Researcher: This site sets acidic and basic side chains beside an exposed tryptophan and a greasy patch of helix, so a binder has to pair charges and cover nonpolar surface at once. The target is a DUF2188 domain-containing protein from Actinomadura, possibly just one domain of it, and the binder is an antibody Fv.

Target: MTSTPTSAADAQARLKAEFPGWSIIHSDRGRWWATRGPLLREDLNREASVDADTPEQLAEQIRAVTR

Starting binder: VH: QVQLVQSGAEVKKPGSSVKVSCKASGGSLYNLRIGWVRQAPGQGLEWVGSVFALLGKTNYARKFQGRVTITADKSSNIAYMELTSLRFEDTAVYYCARQRYDLALARDNNQITYKDVWGQGTTVTVSS VL: QSALTQPPSASGSPGQSVTISCTGTYNDVGYFPYVSWYQQHAGKVPKLMIFEDNYRPSGVPDRFSGSKSGNTASLTVSGLQAEDEADYYCSSLDLDYGLWVFGGGTKLTVL

Folding the sequences together gives this model.
Amino acid sequence: MTSTPTSAADAQARLKAEFPGWSIIHSDRGRWWATRGPLLREDLNREASVDADTPEQLAEQIRAVTR
Amino acid sequence: QVQLVQSGAEVKKPGSSVKVSCKASGGSLYNLRIGWVRQAPGQGLEWVGSVFALLGKTNYARKFQGRVTITADKSSNIAYMELTSLRFEDTAVYYCARQRYDLALARDNNQITYKDVWGQGTTVTVSS
Amino acid sequence: QSALTQPPSASGSPGQSVTISCTGTYNDVGYFPYVSWYQQHAGKVPKLMIFEDNYRPSGVPDRFSGSKSGNTASLTVSGLQAEDEADYYCSSLDLDYGLWVFGGGTKLTVL
């Protein structure tokens, strides 16, 4: 039994579970977006949204803007 | 809060290049998406491209692909837009602005405290 | 790629309401997810009037309102005043390419 990278829905569910403070959007043509909020006032000089070609790249970007 | 101040007006000949600077103060531009928008005389707003230095990302409008390079320098807190092979139709005011992709905003007692950030504009005139 | 289409002009008399439309084409999310509206007076930098379809930044009068239905966003200016005479641009992002897209602009004339 092997689990292939299956569906956008599976990837979206995993991303939502890993990053519960983020909304995960997968566009019709396969681009991945994540947005967070509301931001605290001291965080207004930080970005609340990232986008990537793959769910793995999106996760790395979420970590980068969060750290 | 971040403020953006741009370099001064430029007069250039066709076929040359221009590099416009956008210095940020009151915060680091490294963590922000900085976009460049131009406006030719009597015309509308036109996005040129953007940089998000933290993630190493640049995006360019198709019209400018191959002629534009947008960069940001973390240490100086300056973003740059360089446009090459200038034509008469590149005559415009060039703005840098915080490009808001934010789909959520900070809320303070259920109030939305948001203010957009634009540079003052840099006039580039392409003239023989 | 994505485009935002606006009427080139709109007009109204003082005290009336005017609605400016912004219709998306070729968007890959079905609709532009969040539409912003900018006001620009001659010789000035653009000013954000509406973001995320229908929110007003602090200091923008409540006679400016935004809405979106399907693939069309609308800016409504009620109680029209002389200082509302300006160019108005809708803007959104193309989620598939990460592009900041502007409409062609609408020149609003107060008669």

Modeller: Every structure and binding effect here is a computed estimate, and none is measured. HC and LC mark the binder's heavy and light chains, each numbered sequentially rather than by an antibody scheme. Residues without a chain label are the target's.

At the start, HC Arg33, HC Lys57 and HC Arg98 face the acidic Glu47 and Asp51. CDR-H2 rests against the helix at Gln61 and Val65, while CDR-H3 and CDR-L3 share Trp33. Each step is compared with the parent, the best design so far.

Researcher: Do HC Asp102Ser, HC Leu103Ser and HC Thr113Ala together gain affinity?

Modeller: No, predicted affinity is about unchanged, so the parent stays. In CDR-H3, HC Ser103 gives up the leucine's packing on Thr35, and the other two new residues only graze the target. HC Ala104 gains a backbone hydrogen bond with Leu39 and HC Leu105 settles against Leu44, but contacts with Leu44, Asn45 and Glu47 are lost elsewhere. These changes may cancel.

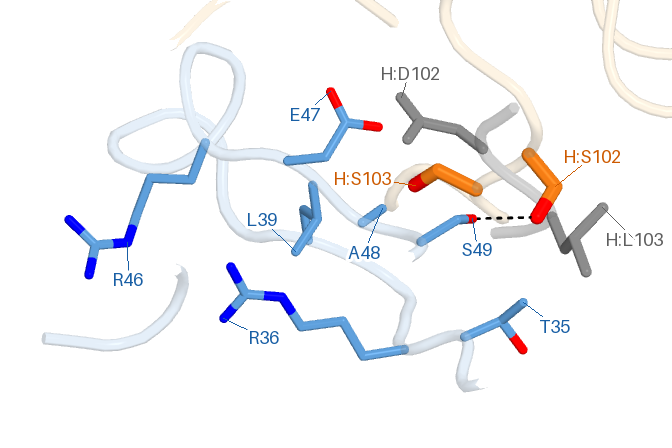
HC Leu103Ser and HC Asp102Ser near Thr35, Leu39, Ala48 and Ser49, with old side chains gray, new ones orange and target residues blue. Dashes in these pictures mark polar contacts in a single prediction; the discussion ignores those that don't recur across predictions.

Researcher: Could HC Arg100Tyr cost the binder some grip?

Modeller: No, the modelled grip stays much as before, and the swap is not kept. This CDR-H3 arginine only brushes Leu44, and tyrosine finds no steady partner. LC Tyr31 picks up packing on Ile25, to no evident benefit.

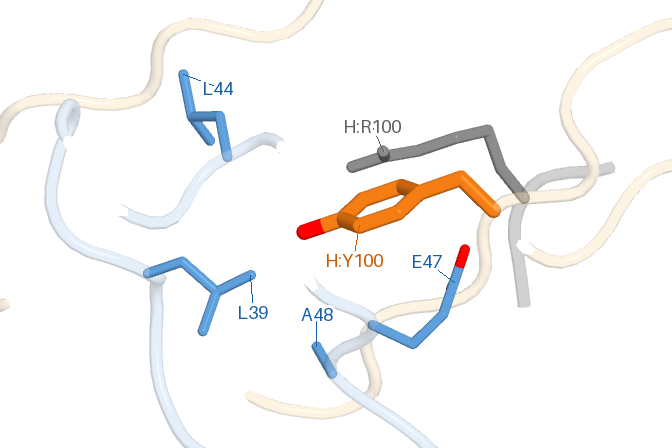
HC Arg100Tyr with Leu39, Leu44, Glu47 and Ala48.

Researcher: Does HC Asn31Gly weaken or strengthen the grip?

Modeller: Neither, by prediction, so the parent stands. Asparagine and glycine both just skim the loop from Asn45 to Glu47, which suggests this CDR-H1 side chain contributes little.

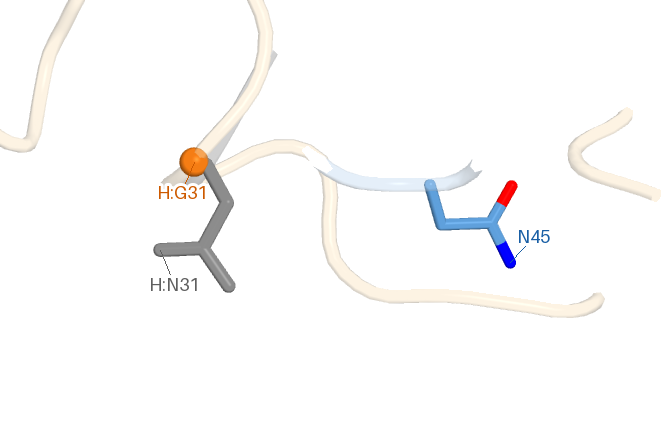
HC Asn31Gly beside Asn45.

Researcher: Might its neighbour, HC Leu32Arg, bind more poorly?

Modeller: No, binding is expected to be similar, and leucine stays. Leucine lies against Asn45. Arginine extends that packing to Arg46 and Glu47, hydrogen-bonds to the Leu44 backbone and forms a salt bridge with Glu47. However, HC Arg98 loses its own bridge to Glu47 and its bond to the Arg46 backbone, so one arginine may simply be displacing another.

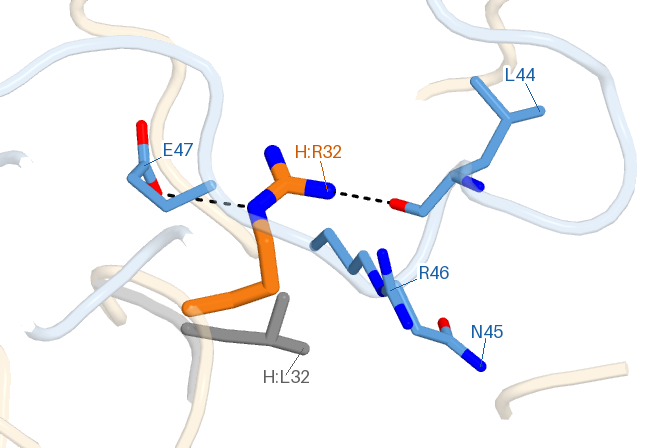
HC Leu32Arg with Leu44, Asn45, Arg46 and Glu47.

Researcher: Is affinity gained by combining HC Lys57Tyr, HC Arg107Tyr and LC Asp96Thr?

Modeller: No, predicted affinity falls, and all three are dropped. The variant has no reliable placement on the target, so only the old contacts can guide us. HC Lys57 in CDR-H2 pairs with Asp51 and bonds to Gln61, although it sits near the like charge of Arg31. LC Asp96 in CDR-L3 bonds to Ser27 and the Arg29 backbone, while HC Arg107 in CDR-H3 hardly reaches Pro38. Losing either of the first two could matter, but their effects cannot be separated.

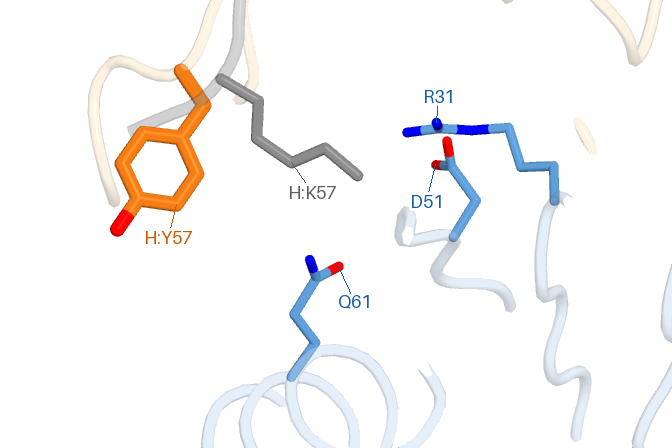
HC Lys57Tyr, laid onto the parent's pose, with Arg31, Asp51 and Gln61.

Researcher: Could HC Tyr101Ile loosen the hold?

Modeller: No, the predicted hold tightens, and this becomes the parent. Both residues pack from CDR-H3 against Trp33 and Ser49, so the contacts don't explain the gain. Perhaps a smaller, branched side chain fits more comfortably against these strands.

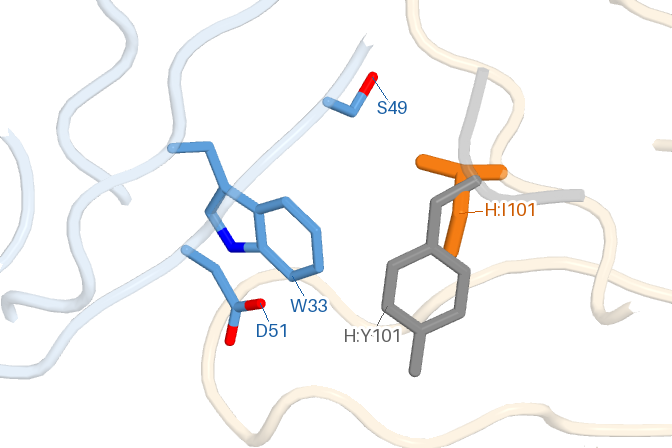
HC Tyr101Ile with Trp33, Ser49 and Asp51.

Researcher: Which way does HC Leu54Phe move the grip?

Modeller: It weakens it in the prediction, so leucine is retained. This CDR-H2 leucine sits on Val65 in the helix, and phenylalanine reaches Ala64 as well. Elsewhere, new contacts form with Asn45, and the Glu47 salt bridge passes from HC Arg98 to HC Arg33. The bulkier ring may gain its extra contact by disturbing the rest of the interface.

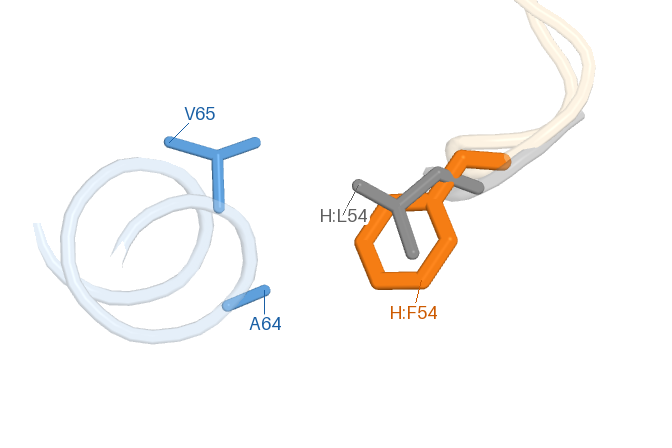
HC Leu54Phe against Ala64 and Val65.

Researcher: Would you expect HC Arg98Asn to bind more poorly?

Modeller: Yes, far poorer binding is expected, and the swap is discarded. From the base of CDR-H3, arginine pairs with Glu47 and bonds to the Arg46 backbone. The asparagine variant yields no trustworthy pose. A short, neutral amide probably cannot replace that reach and charge.

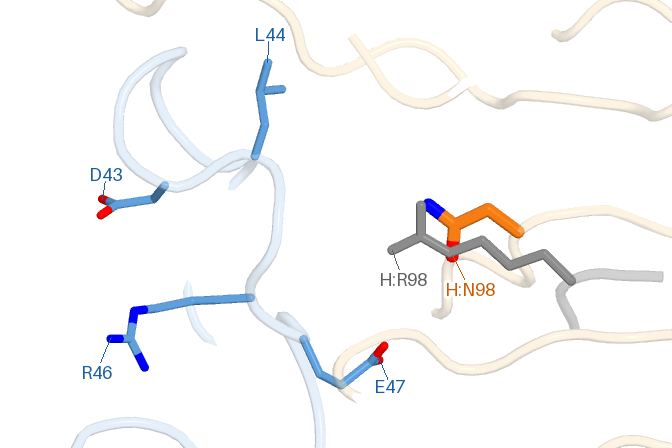
HC Arg98Asn with Asp43, Leu44, Arg46 and Glu47.

Researcher: Do LC Val29Pro, LC Tyr31Gly and LC Asp96Ser raise affinity?

Modeller: No, they lower the computed affinity and are not carried forward. The two CDR-L1 positions have no steady contact before or after. LC Ser96 still lies against Arg29 but lacks the aspartate's hydrogen bonds to Ser27 and the backbone of Asp28 and Arg29. That loss is a plausible cause, though proline and glycine could also reshape CDR-L1.

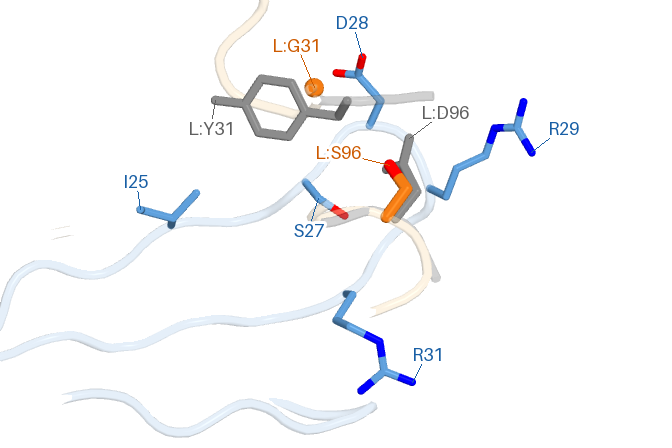
LC Asp96Ser and LC Tyr31Gly with Ile25, Ser27, Asp28, Arg29 and Arg31.

Researcher: Could HC Arg33Gly cost some grip?

Modeller: Yes, the predicted grip loosens greatly, so the parent is kept. This CDR-H1 arginine packs against Glu47 and bonds to it through its own backbone, while its side chain reaches the Ser49 backbone and pairs with Asp51. With glycine, no dependable pose emerges, presumably because the side chain spanning these residues is gone.

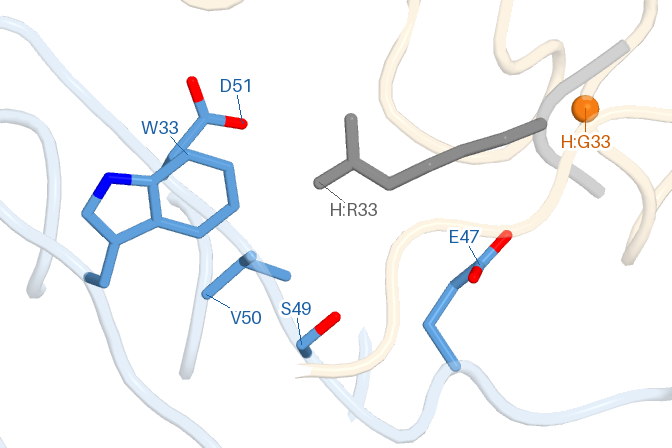
HC Arg33Gly with Trp33, Glu47, Ser49, Val50 and Asp51.

Researcher: Does HC Arg33His strengthen or weaken it?

Modeller: It weakens the modelled grip severely, again without a credible pose, and arginine stays. Histidine can donate hydrogen bonds, but it is shorter and mostly uncharged at neutral pH. Both variants suggest that this position needs a long, positive side chain.

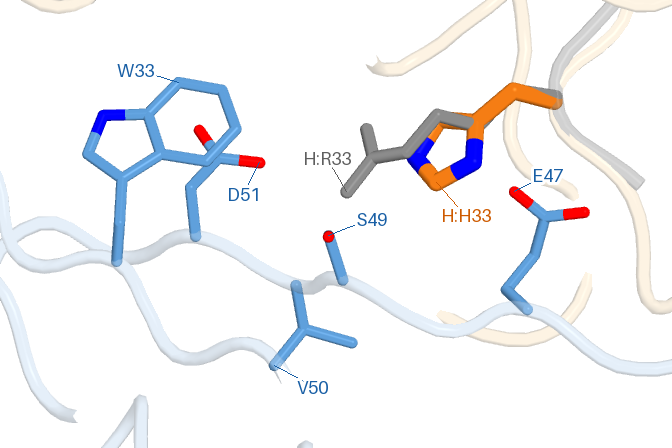
HC Arg33His with Trp33, Glu47, Ser49, Val50 and Asp51.

Researcher: Might HC Arg98Ser bind less well than the parent?

Modeller: Yes, much weaker binding is expected, with no convincing placement, so it is set aside. Like asparagine, serine is polar but seems too short and lacks the charge to take over arginine's links to Glu47 and the Arg46 backbone.

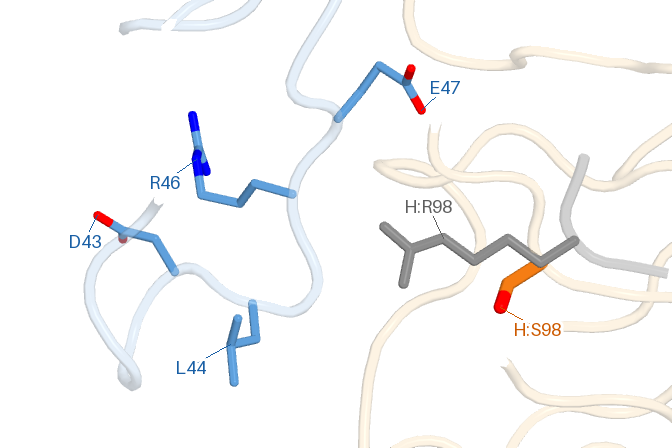
HC Arg98Ser with Asp43, Leu44, Arg46 and Glu47.

Researcher: Is LC Gly98Ala an affinity-gaining swap?

Modeller: Yes, predicted affinity improves, and it joins HC Ile101 in the new parent. Glycine at this CDR-L3 position only grazes Arg31 and Trp33, whereas alanine packs against Trp33. The methyl group probably fills a small gap beside the indole ring, and it may also steady the loop.

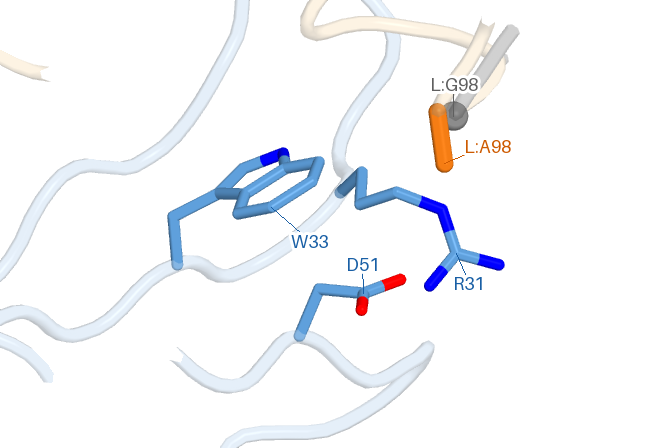
LC Gly98Ala with Arg31, Trp33 and Asp51.

Researcher: Could HC Phe52Tyr, HC Asp102Leu and HC Leu103Pro together cost grip?

Modeller: Yes, the computed grip loosens, and none is kept. HC Tyr52 in CDR-H2 retains the contact with Glu47 and adds Val65. HC Leu102 makes only glancing contacts, and HC Pro103 keeps Thr35 but trades Trp33 for Arg36. The pose shifts: HC Arg33 pairs with Glu47 in place of Asp51, and HC Arg100 takes over the Arg46 backbone from HC Arg98. That rearrangement may be the cost, but it cannot be pinned on one swap.

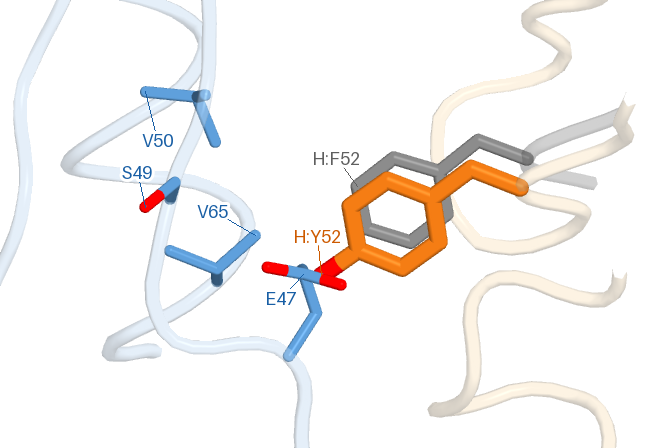
HC Phe52Tyr with Glu47, Ser49, Val50 and Val65.

Researcher: Do HC Leu105Glu, HC Ala106Ser and HC Asp108Pro weaken or strengthen the hold?

Modeller: They strengthen the predicted hold, and all three enter the parent. These CDR-H3 residues do little directly. Glutamate gives up the leucine's faint contact with Gly37 and Pro38, and serine and proline just brush Pro38. Elsewhere, HC Ala104 now packs on Pro38, HC Ile101 gains a backbone hydrogen bond to Ser49, and HC Arg33 gains a salt bridge with Glu47. A better-seated loop is a reasonable inference, with credit going to the set.

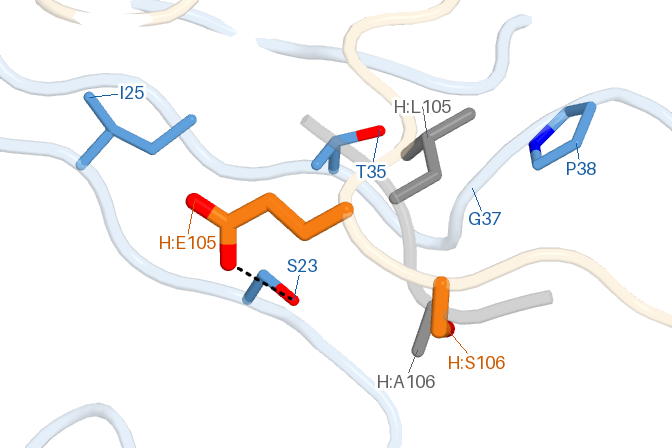
HC Leu105Glu and HC Ala106Ser with Ser23, Ile25, Thr35, Gly37 and Pro38.

Researcher: Might LC Leu95Asp bind more poorly?

Modeller: Yes, far poorer binding is expected, so leucine remains. This CDR-L3 leucine packs on Trp33 and bonds to it through the backbone. Aspartate still touches Trp33, hydrogen-bonds to it and Ser27, and contacts Arg31. But HC Arg33 loses its backbone bond to Glu47, and HC Arg98 loses its salt bridge there. A charged group is probably poor cover for the indole, despite the new bonds.

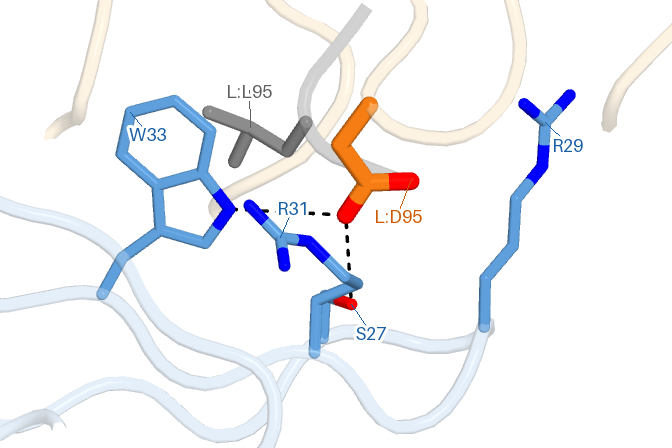
LC Leu95Asp with Ser27, Arg29, Arg31 and Trp33.

Researcher: Does HC Leu32Gln improve affinity?

Modeller: No, predicted affinity drops sharply, and the swap is not kept. Leucine now packs on Asn45 and Arg46. Glutamine keeps Asn45 and bonds to its backbone, but loses Arg46. HC Arg33 also loses its backbone bond to Glu47, and HC Arg98 trades the Leu44 backbone for Asn45. Arginine was tolerated here in an earlier parent, so polarity alone is an unlikely explanation. Broad packing along this loop, which leucine and arginine offer in those designs, may be what counts.

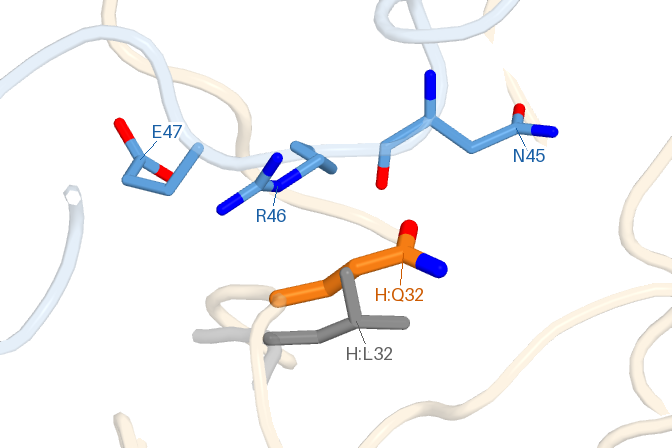
HC Leu32Gln with Asn45, Arg46 and Glu47.

Researcher: Which design comes out best overall?

Modeller: The one carrying HC Tyr101Ile, HC Leu105Glu, HC Ala106Ser, HC Asp108Pro and LC Gly98Ala. It is predicted to bind far better than the start, though confidence in its interface is only moderate.

Final binder: VH: QVQLVQSGAEVKKPGSSVKVSCKASGGSLYNLRIGWVRQAPGQGLEWVGSVFALLGKTNYARKFQGRVTITADKSSNIAYMELTSLRFEDTAVYYCARQRIDLAESRPNNQITYKDVWGQGTTVTVSS VL: QSALTQPPSASGSPGQSVTISCTGTYNDVGYFPYVSWYQQHAGKVPKLMIFEDNYRPSGVPDRFSGSKSGNTASLTVSGLQAEDEADYYCSSLDLDYALWVFGGGTKLTVL

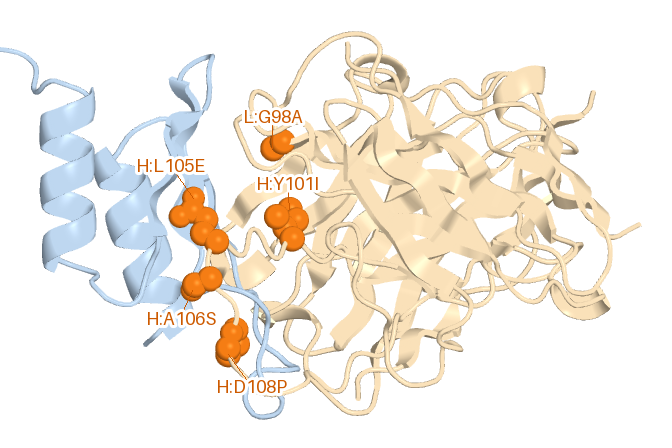
The whole final complex, with the target pale blue, the binder pale orange and side chains that differ from the start as orange spheres.

Researcher: What does this target want from a binder?

Modeller: The predictions favor long, positive side chains at HC 33 and HC 98, where arginines pair with Glu47 and Asp51 and bond to the nearby backbone. Around Trp33 they favor aliphatic cover from HC Ile101, LC Leu95 and LC Ala98. Leucine suits HC 54 on the helix and HC 32 on the loop at Asn45. HC Lys57 by Asp51 and LC Asp96 by Ser27 look worth keeping, and so do HC Glu105, HC Ser106 and HC Pro108, although all that evidence comes from grouped swaps.

They argue against shortening either key arginine, placing an acid at LC 95, an aromatic ring at HC 54 or glutamine at HC 32. A new hydrogen bond or extra contact seems to bring little when it unsettles the arginines around Glu47.